Target, PqqD (coenzyme PQQ synthesis protein D) from Sphingomonas: MSAIEIDDTMTVSRHHEMIAADIGDEAVILNVQNGYFFQLNRTAALIWGALETPVSVGTLCTMIADAHSVDPDTCRQDVIAFIADMHDREIVTIA

Starting minibinder: QLLYFYILDNYKDGDAEIVVYRFDLDPGADIEELAKILRIIGETIRDNEDDYEEAVERIQEKLEELQ

Here is the predicted structure of the unmutated complex.
């Protein structure tokens, strides 16, 4: 359960304890510190791949919307909820 | 090397999905070896997408073969 408030201007970065592998258009990541393993489907892997460098929440929303041929406002709440979940799982950091 | 793997959680919001597993790691594990293990686990989960309990069993078998 996340309590973090996220807006479009915040920057999302990968937590640096992660190693990753691409499995087709999906991904798997492992936190080498605590042993948590995450299987990411195609959409989640797209977000993860974009985070190879720090990116704003707004940029992530635009990227996901483009990939699904929808307006960014249509998917924004889902993207933010997913980023908050990743933050709670220590997959990403948000500044 | 002692490896345990089990399913903890499944999260889905919109089109994006994370399935969470826990994996007890050997503290001295080589990063290159972990990358091989990670790919093996991911491919096994993908091959058994209908049944997470089956995937866990097959992952345990493969990890035991590596030891």
């Amino acid at each position: 359960m996340s309590a973090i408030e996220i807006d479009d201007t915040m920057t999302v970065s990968r937590h640096h304890e992660m190693i990753a592998a691409d499995i087709g258009d999906e991904a798997v990541i492992l936190n080498v510190q605590n042993g948590y393993f995450f299987q990411l489907n195609r959409t989640a892997a797209l977000i993860w791949g974009a985070l190879e460098t720090p990116v704003s929440v707004g940029t992530l929303c635009t990227m996901i919307a483009d990939a699904h041929s929808v307006d960014p406002d249509t998917c924004r709440q889902d993207v933010i909820a997913f980023i908050a979940d990743m933050h709670d799982r220590e997959i990403v950091t948000i500044a | 090397q002692l490896l345990y793997f089990y399913i903890l959680d499944n999260y889905k919001d919109g089109d994006a999905e994370i399935v969470v597993y826990r994996f007890d790691l050997d503290p001295g594990a080589d990063i290159e070896e972990l990358a091989k293990i990670l790919r093996i686990i991911g491919e096994t989960i993908r091959d058994n997408e209908d049944d997470y309990e089956e995937a866990v069993e097959r992952i345990q078998e493969k990890l035991e073969e590596l030891q």

The target site combines strands, including Ile19 to Ile23 and Gly35 to Leu40, with helices bearing Thr43, Phe82 and Arg89. The starting binder, the first running best, has no reliably modelled position against it. All structures and outcomes here come from prediction, with nothing measured in a laboratory.

## Candidate 1

Do L8M and F23N cost the binder anything in binding? Yes, predicted binding falls. Both lie in strands, and the second trades an aromatic ring for a polar amide. Neither design docks convincingly, so contacts cannot explain the loss.

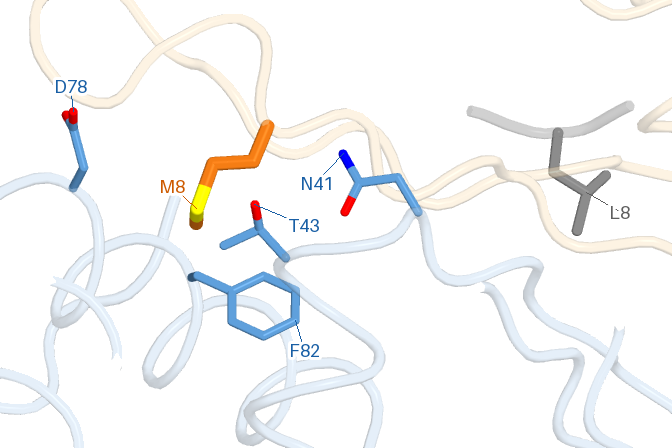
L8M near target Asn41, Thr43 and Phe82, with the old binder overlaid on the new pose (old side chain gray, new orange, target blue). Here and below, any dashes link polar atoms that lie close in one sampled model; the text counts only contacts that most of the models share.

## Candidate 2

With D9F and V19A, is binding tightened or loosened? Loosened, the prediction suggests. The first strand swaps a charge for a ring and the second loses a strand-favoring valine, but the placement remains too uncertain to interpret.

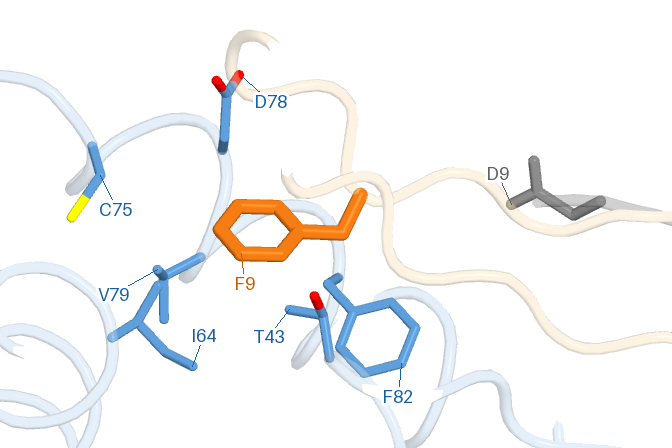
D9F near target Thr43, Ile64 and Phe82, with the old binder overlaid on the new pose.

## Candidate 3

True or false: A16K with I45F would cost some binding. True, predicted binding drops. The second strand gains a charge and the helix a ring, again without a dependable pose to explain the result.

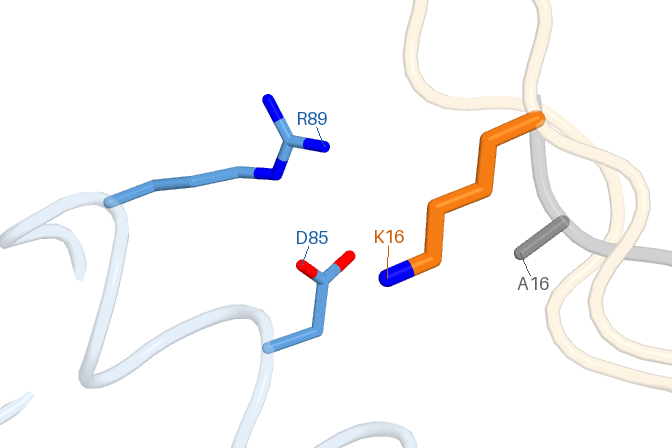
A16K near target Asp85 and Arg89, with the old binder overlaid on the new pose.

## Candidate 4

Is there a price for D15P, V19P and R39H? Yes, modelled binding weakens. These alter a loop, the second strand and the helix, respectively. Proline suits strands poorly, though no trustworthy contacts identify a cause.

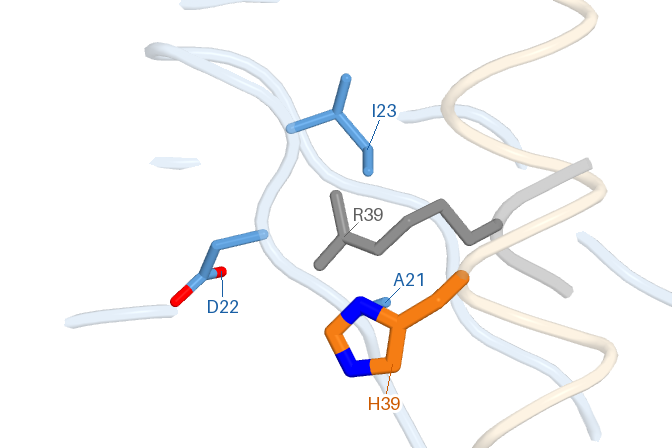
R39H beside target Ala21, Asp22 and Ile23.

## Candidate 5

Do A16F and F23L tighten or loosen binding? They are predicted to tighten it, and a definite pose emerges. On the binder's second strand, Phe16 nestles among target Thr43, Ala44, Ile47, Ile64, Asp78, Val79 and Phe82, while Leu23 forms a backbone hydrogen bond with target Gly35. A ring filling this largely nonpolar pocket plausibly anchors the strand, though neither substitution is tested alone. This becomes the running best.

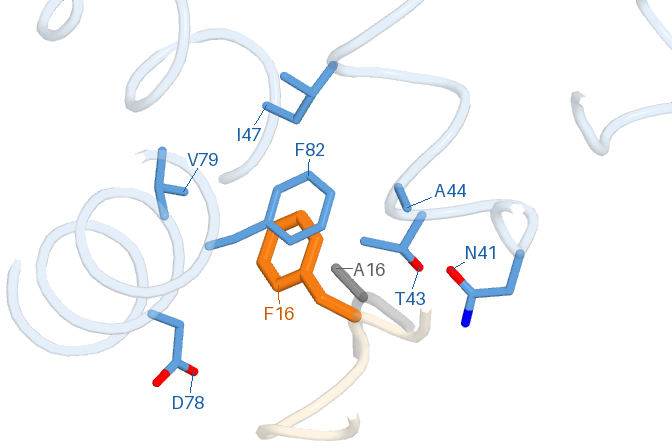
A16F among target Thr43, Ala44, Ile47, Val79 and Phe82.

## Candidate 6

True or false: L23M, L38A and R39F would sacrifice binding. True, the model expects a loss. Binder Met23 keeps the bond to target Gly35. In the binder's helix, however, Leu38 covered target Ile19, Ala20, Ala21, Val28, Ile29 and Phe37, and alanine reaches only Phe37. Binder Phe39 also forfeits arginine's hydrogen bond to the backbone of target Asp22. Either loss could matter.

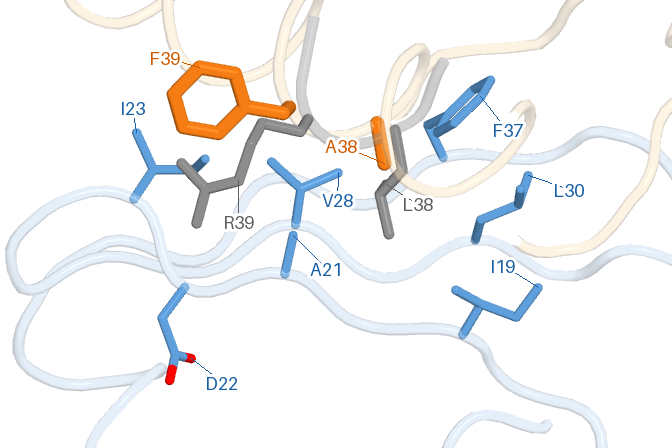
L38A and R39F near target Ile19, Asp22, Val28 and Phe37.

## Candidate 7

Do L23H and R39I cost anything? Yes, predicted binding falls sharply, and the pose becomes unreliable. Binder Leu23 had paired with target Gly35, and binder Arg39 had contacted target Asp22 and Ile23. A polar ring may suit position 23 badly, but the two effects cannot be separated.

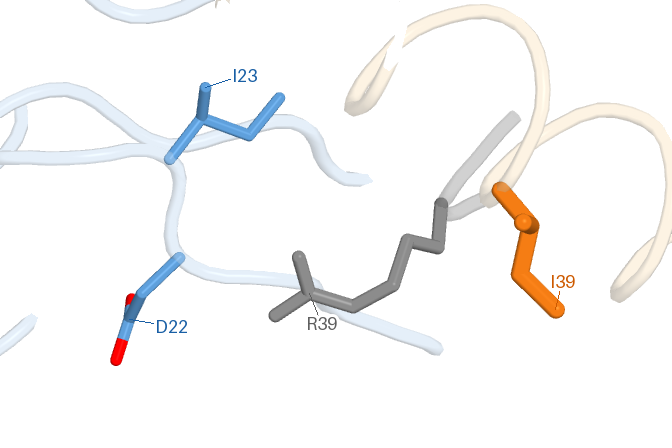
R39I beside target Asp22 and Ile23.

## Candidate 8

With L23E and I31V, is binding tighter or looser? Much looser in the model, with no settled pose. Binder Ile31, in the helix, only grazed target Val32, so suspicion falls on the charge introduced where the binder's strand meets target Gly35.

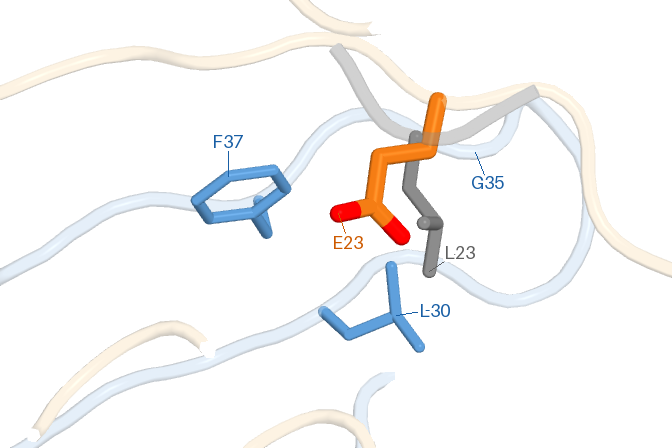
L23E near target Leu30, Gly35 and Phe37.

## Candidate 9

True or false: I41A and G42N would give up binding. True, the predicted loss is large and docking becomes uncertain. In the binder's helix, Ile41 rested on target Phe37, and Gly42 brushed target Ile23, Val28 and Phe37. Alanine may leave a gap, while asparagine may crowd a close approach.

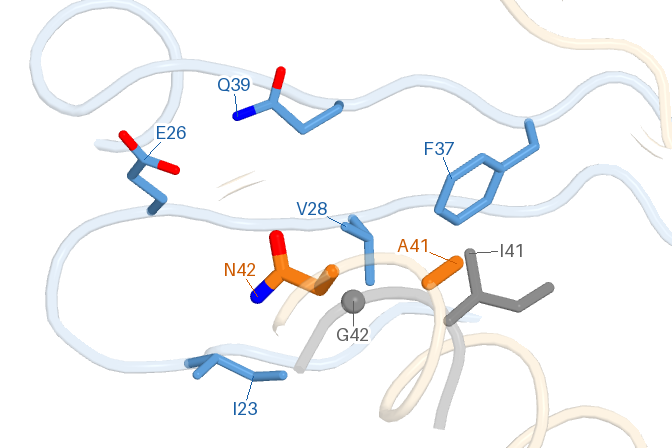
I41A and G42N near target Ile23, Val28 and Phe37.

## Candidate 10

Does binding pay for F16Y, V19P and G42H? Yes, heavily, according to the prediction, and no credible pose remains. Tyrosine brings a hydroxyl to the pocket binder Phe16 filled. Proline lacks the amide hydrogen available to binder Val19 for backbone pairing with target Gln39, and histidine adds bulk near target Phe37. Any of these could be responsible.

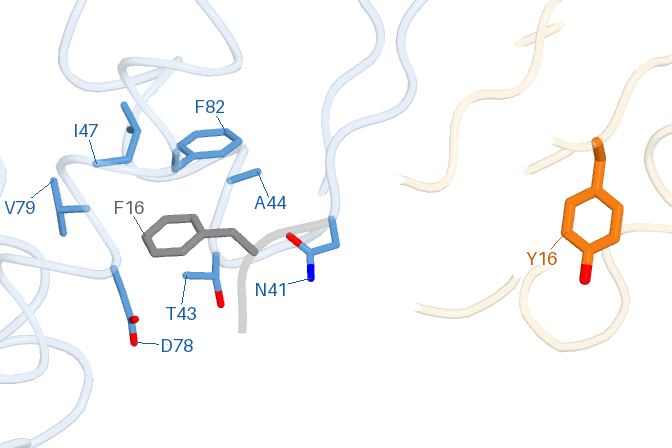
F16Y near target Thr43, Ile47 and Phe82, with the variant overlaid on the earlier pose.

## Candidate 11

Do I18M and R22K strengthen or weaken binding? They strengthen it, by the computed result. On the binder's second strand, Met18 keeps isoleucine's contacts with target Phe38, Leu40 and Phe82 and adds Ile91, perhaps through its longer reach. Binder Lys22, like arginine, hydrogen-bonds to the backbone of target Asn34 and lies against Tyr36. Binder Asp15 also gains a hydrogen bond to target His68. Both substitutions carry forward.

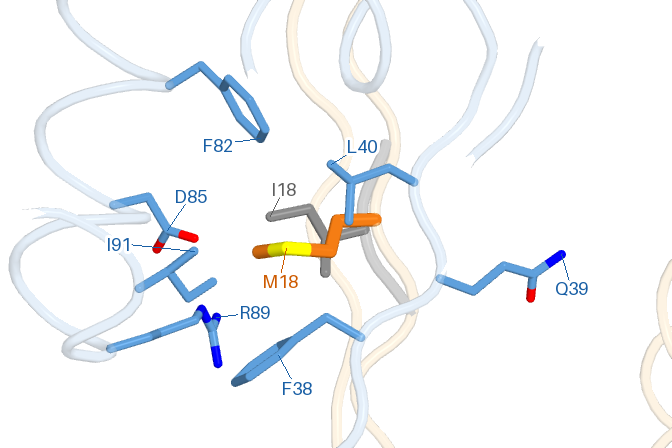
I18M among target Phe38, Leu40, Phe82 and Ile91.

## Candidate 12

True or false: V20W and K22L would cost binding. True, predicted binding drops steeply, leaving no dependable pose. Tryptophan may be too large where binder Val20 met target Phe38 and Arg89, and leucine's side chain cannot reproduce lysine's hydrogen bond to target Asn34.

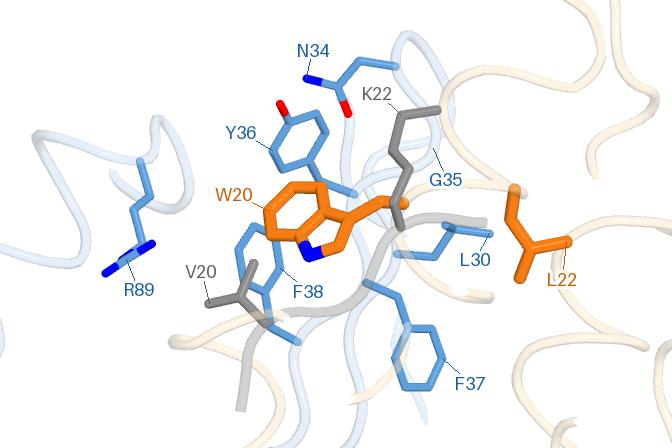
V20W and K22L near target Asn34, Tyr36, Phe38 and Arg89, with the variant overlaid on the earlier pose.

## Candidate 13

Is anything lost with F16M, L38F and I45V? Yes, modelled binding declines. Binder Met16 stays in the pocket but misses target Ile47 and Ile64, and binder Val45, in the helix, keeps target Gln39 but loses Phe37. Binder Asp15 loses its backbone bond to target Thr43. These losses seem to outweigh binder Phe38's added contacts with target Ile29 and Leu30.

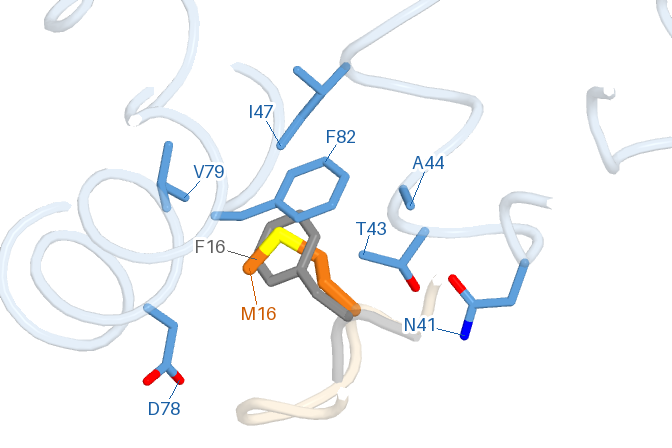
F16M among target Thr43, Ile47, Val79 and Phe82.

## Candidate 14

With A35K and L38M, is binding tightened or loosened? Tightened, by the look of the model. In the binder's helix, Lys35 lies against target Ile19, which alanine scarcely reached. Binder Met38 gives up target Ala21 but adds Ile29 and Leu30, suggesting that a flexible chain fits this nonpolar face. Despite a lost hydrogen bond from binder Tyr21 to target Gln39, this is the new running best.

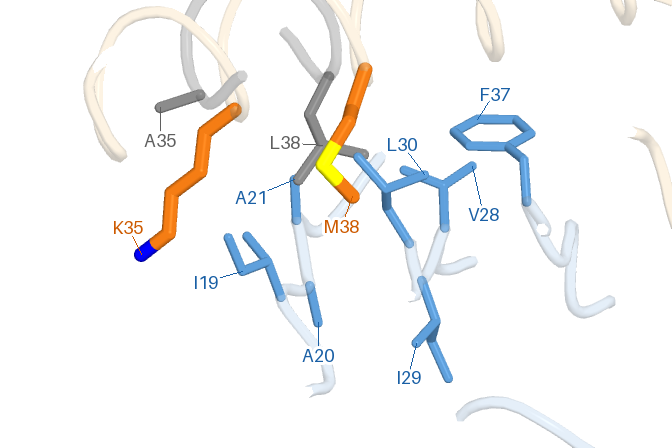
A35K and L38M near target Ile19, Val28, Ile29 and Leu30.

## Candidate 15

True or false: F16K and V19T would reduce binding. True, and the predicted reduction is large. Binder Thr19 preserves backbone pairing with target Gln39, but binder Lys16 abandons the pocket, making only a backbone bond to target Asn41. The binder's first strand also loses contacts with target Tyr36, Phe82 and Arg89. The likely reason is that a charge cannot replace the buried ring.

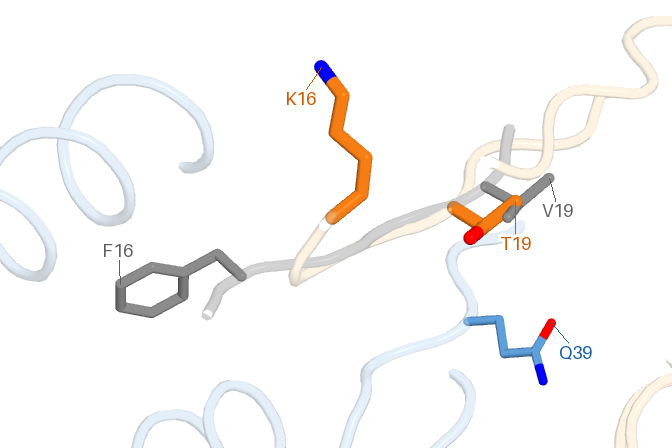
F16K and V19T with target Gln39, the old binder overlaid on the new pose.

## Candidate 16

Do V20T, R39L and I45L cost any binding? No, they are predicted to improve it. Binder Thr20, similar in size to valine, stays against target Phe38 and hydrogen-bonds to Arg89. Binder Leu39 retains contact with target Ala21, and binder Leu45 sits more fully on target Gln39. Binder Tyr21 regains its bond to that glutamine, while binder Lys35 leaves target Ile19. All three substitutions join the running best, their shares unresolved.

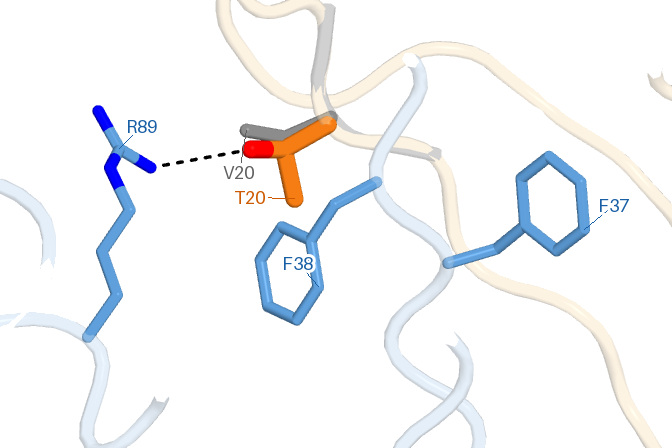
V20T beside target Phe37, Phe38 and Arg89.

## Candidate 17

With D9E, Y11W and Y21F, is binding tightened or loosened? Seemingly neither, as modelled. Binder Glu9 preserves the salt bridge to target Arg89. Binder Trp11 adds contact with target Ala81 but loses the hydrogen bond to Phe82's backbone. Binder Phe21 still pairs with target Phe37 but drops the bond to Gln39. Gains and losses may cancel, and the running best stands.

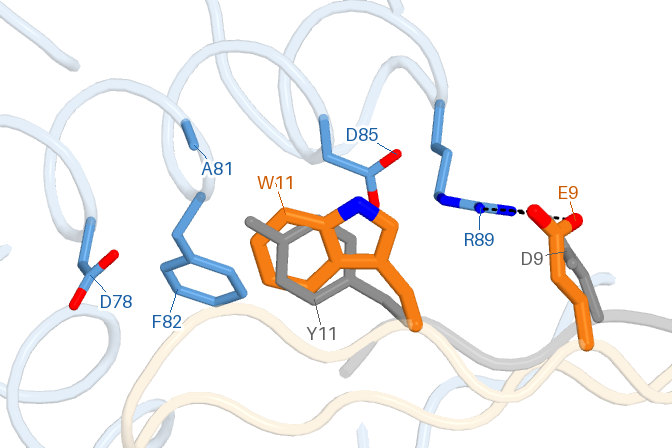
D9E and Y11W near target Ala81, Phe82, Asp85 and Arg89.

## What the predictions favor

Candidate 16 is the overall best, with a confidently modelled interface and far better predicted binding than the start. It carries A16F, I18M, V20T, R22K, F23L, A35K, L38M, R39L and I45L.

Final sequence: QLLYFYILDNYKDGDFEMVTYKLDLDPGADIEELKKIMLIIGETLRDNEDDYEEAVERIQEKLEELQ

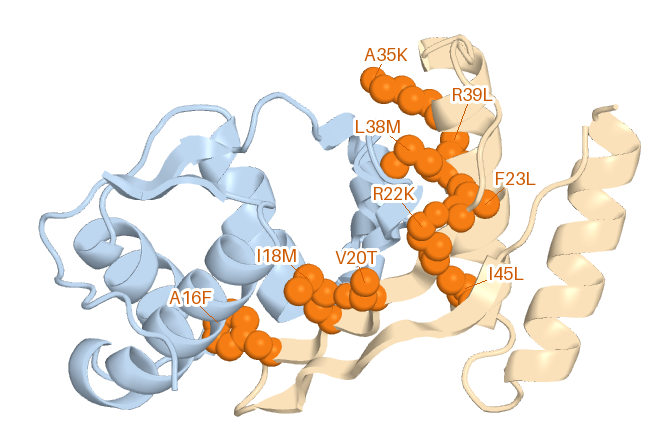
The final complex, with the target pale blue, the binder pale orange and side chains differing from the start as orange spheres.

The predictions favor a binder strand whose backbone at positions 17, 19, 21 and 23 pairs with target Asn41, Gln39, Phe37 and Gly35. Along it, they favor phenylalanine at 16 for the pocket lined by target Ile47 and Val79, methionine at 18 reaching target Ile91, a small hydroxyl-bearing residue at 20 for target Arg89, a basic residue at 22 for target Asn34, and leucine at 23. On the neighboring binder strand, an acid at 9 meets target Arg89 and an aromatic at 11 covers target Phe82.

In the binder's helix, the preference is for nonpolar side chains at 38, 41 and 45 over the target's sheet, with glycine at 42. Although substitutions were always tested in groups, the predictions argue against charge at 16, proline at 19, bulk at 20 or 42, polar residues at 23, and alanine at 38 or 41.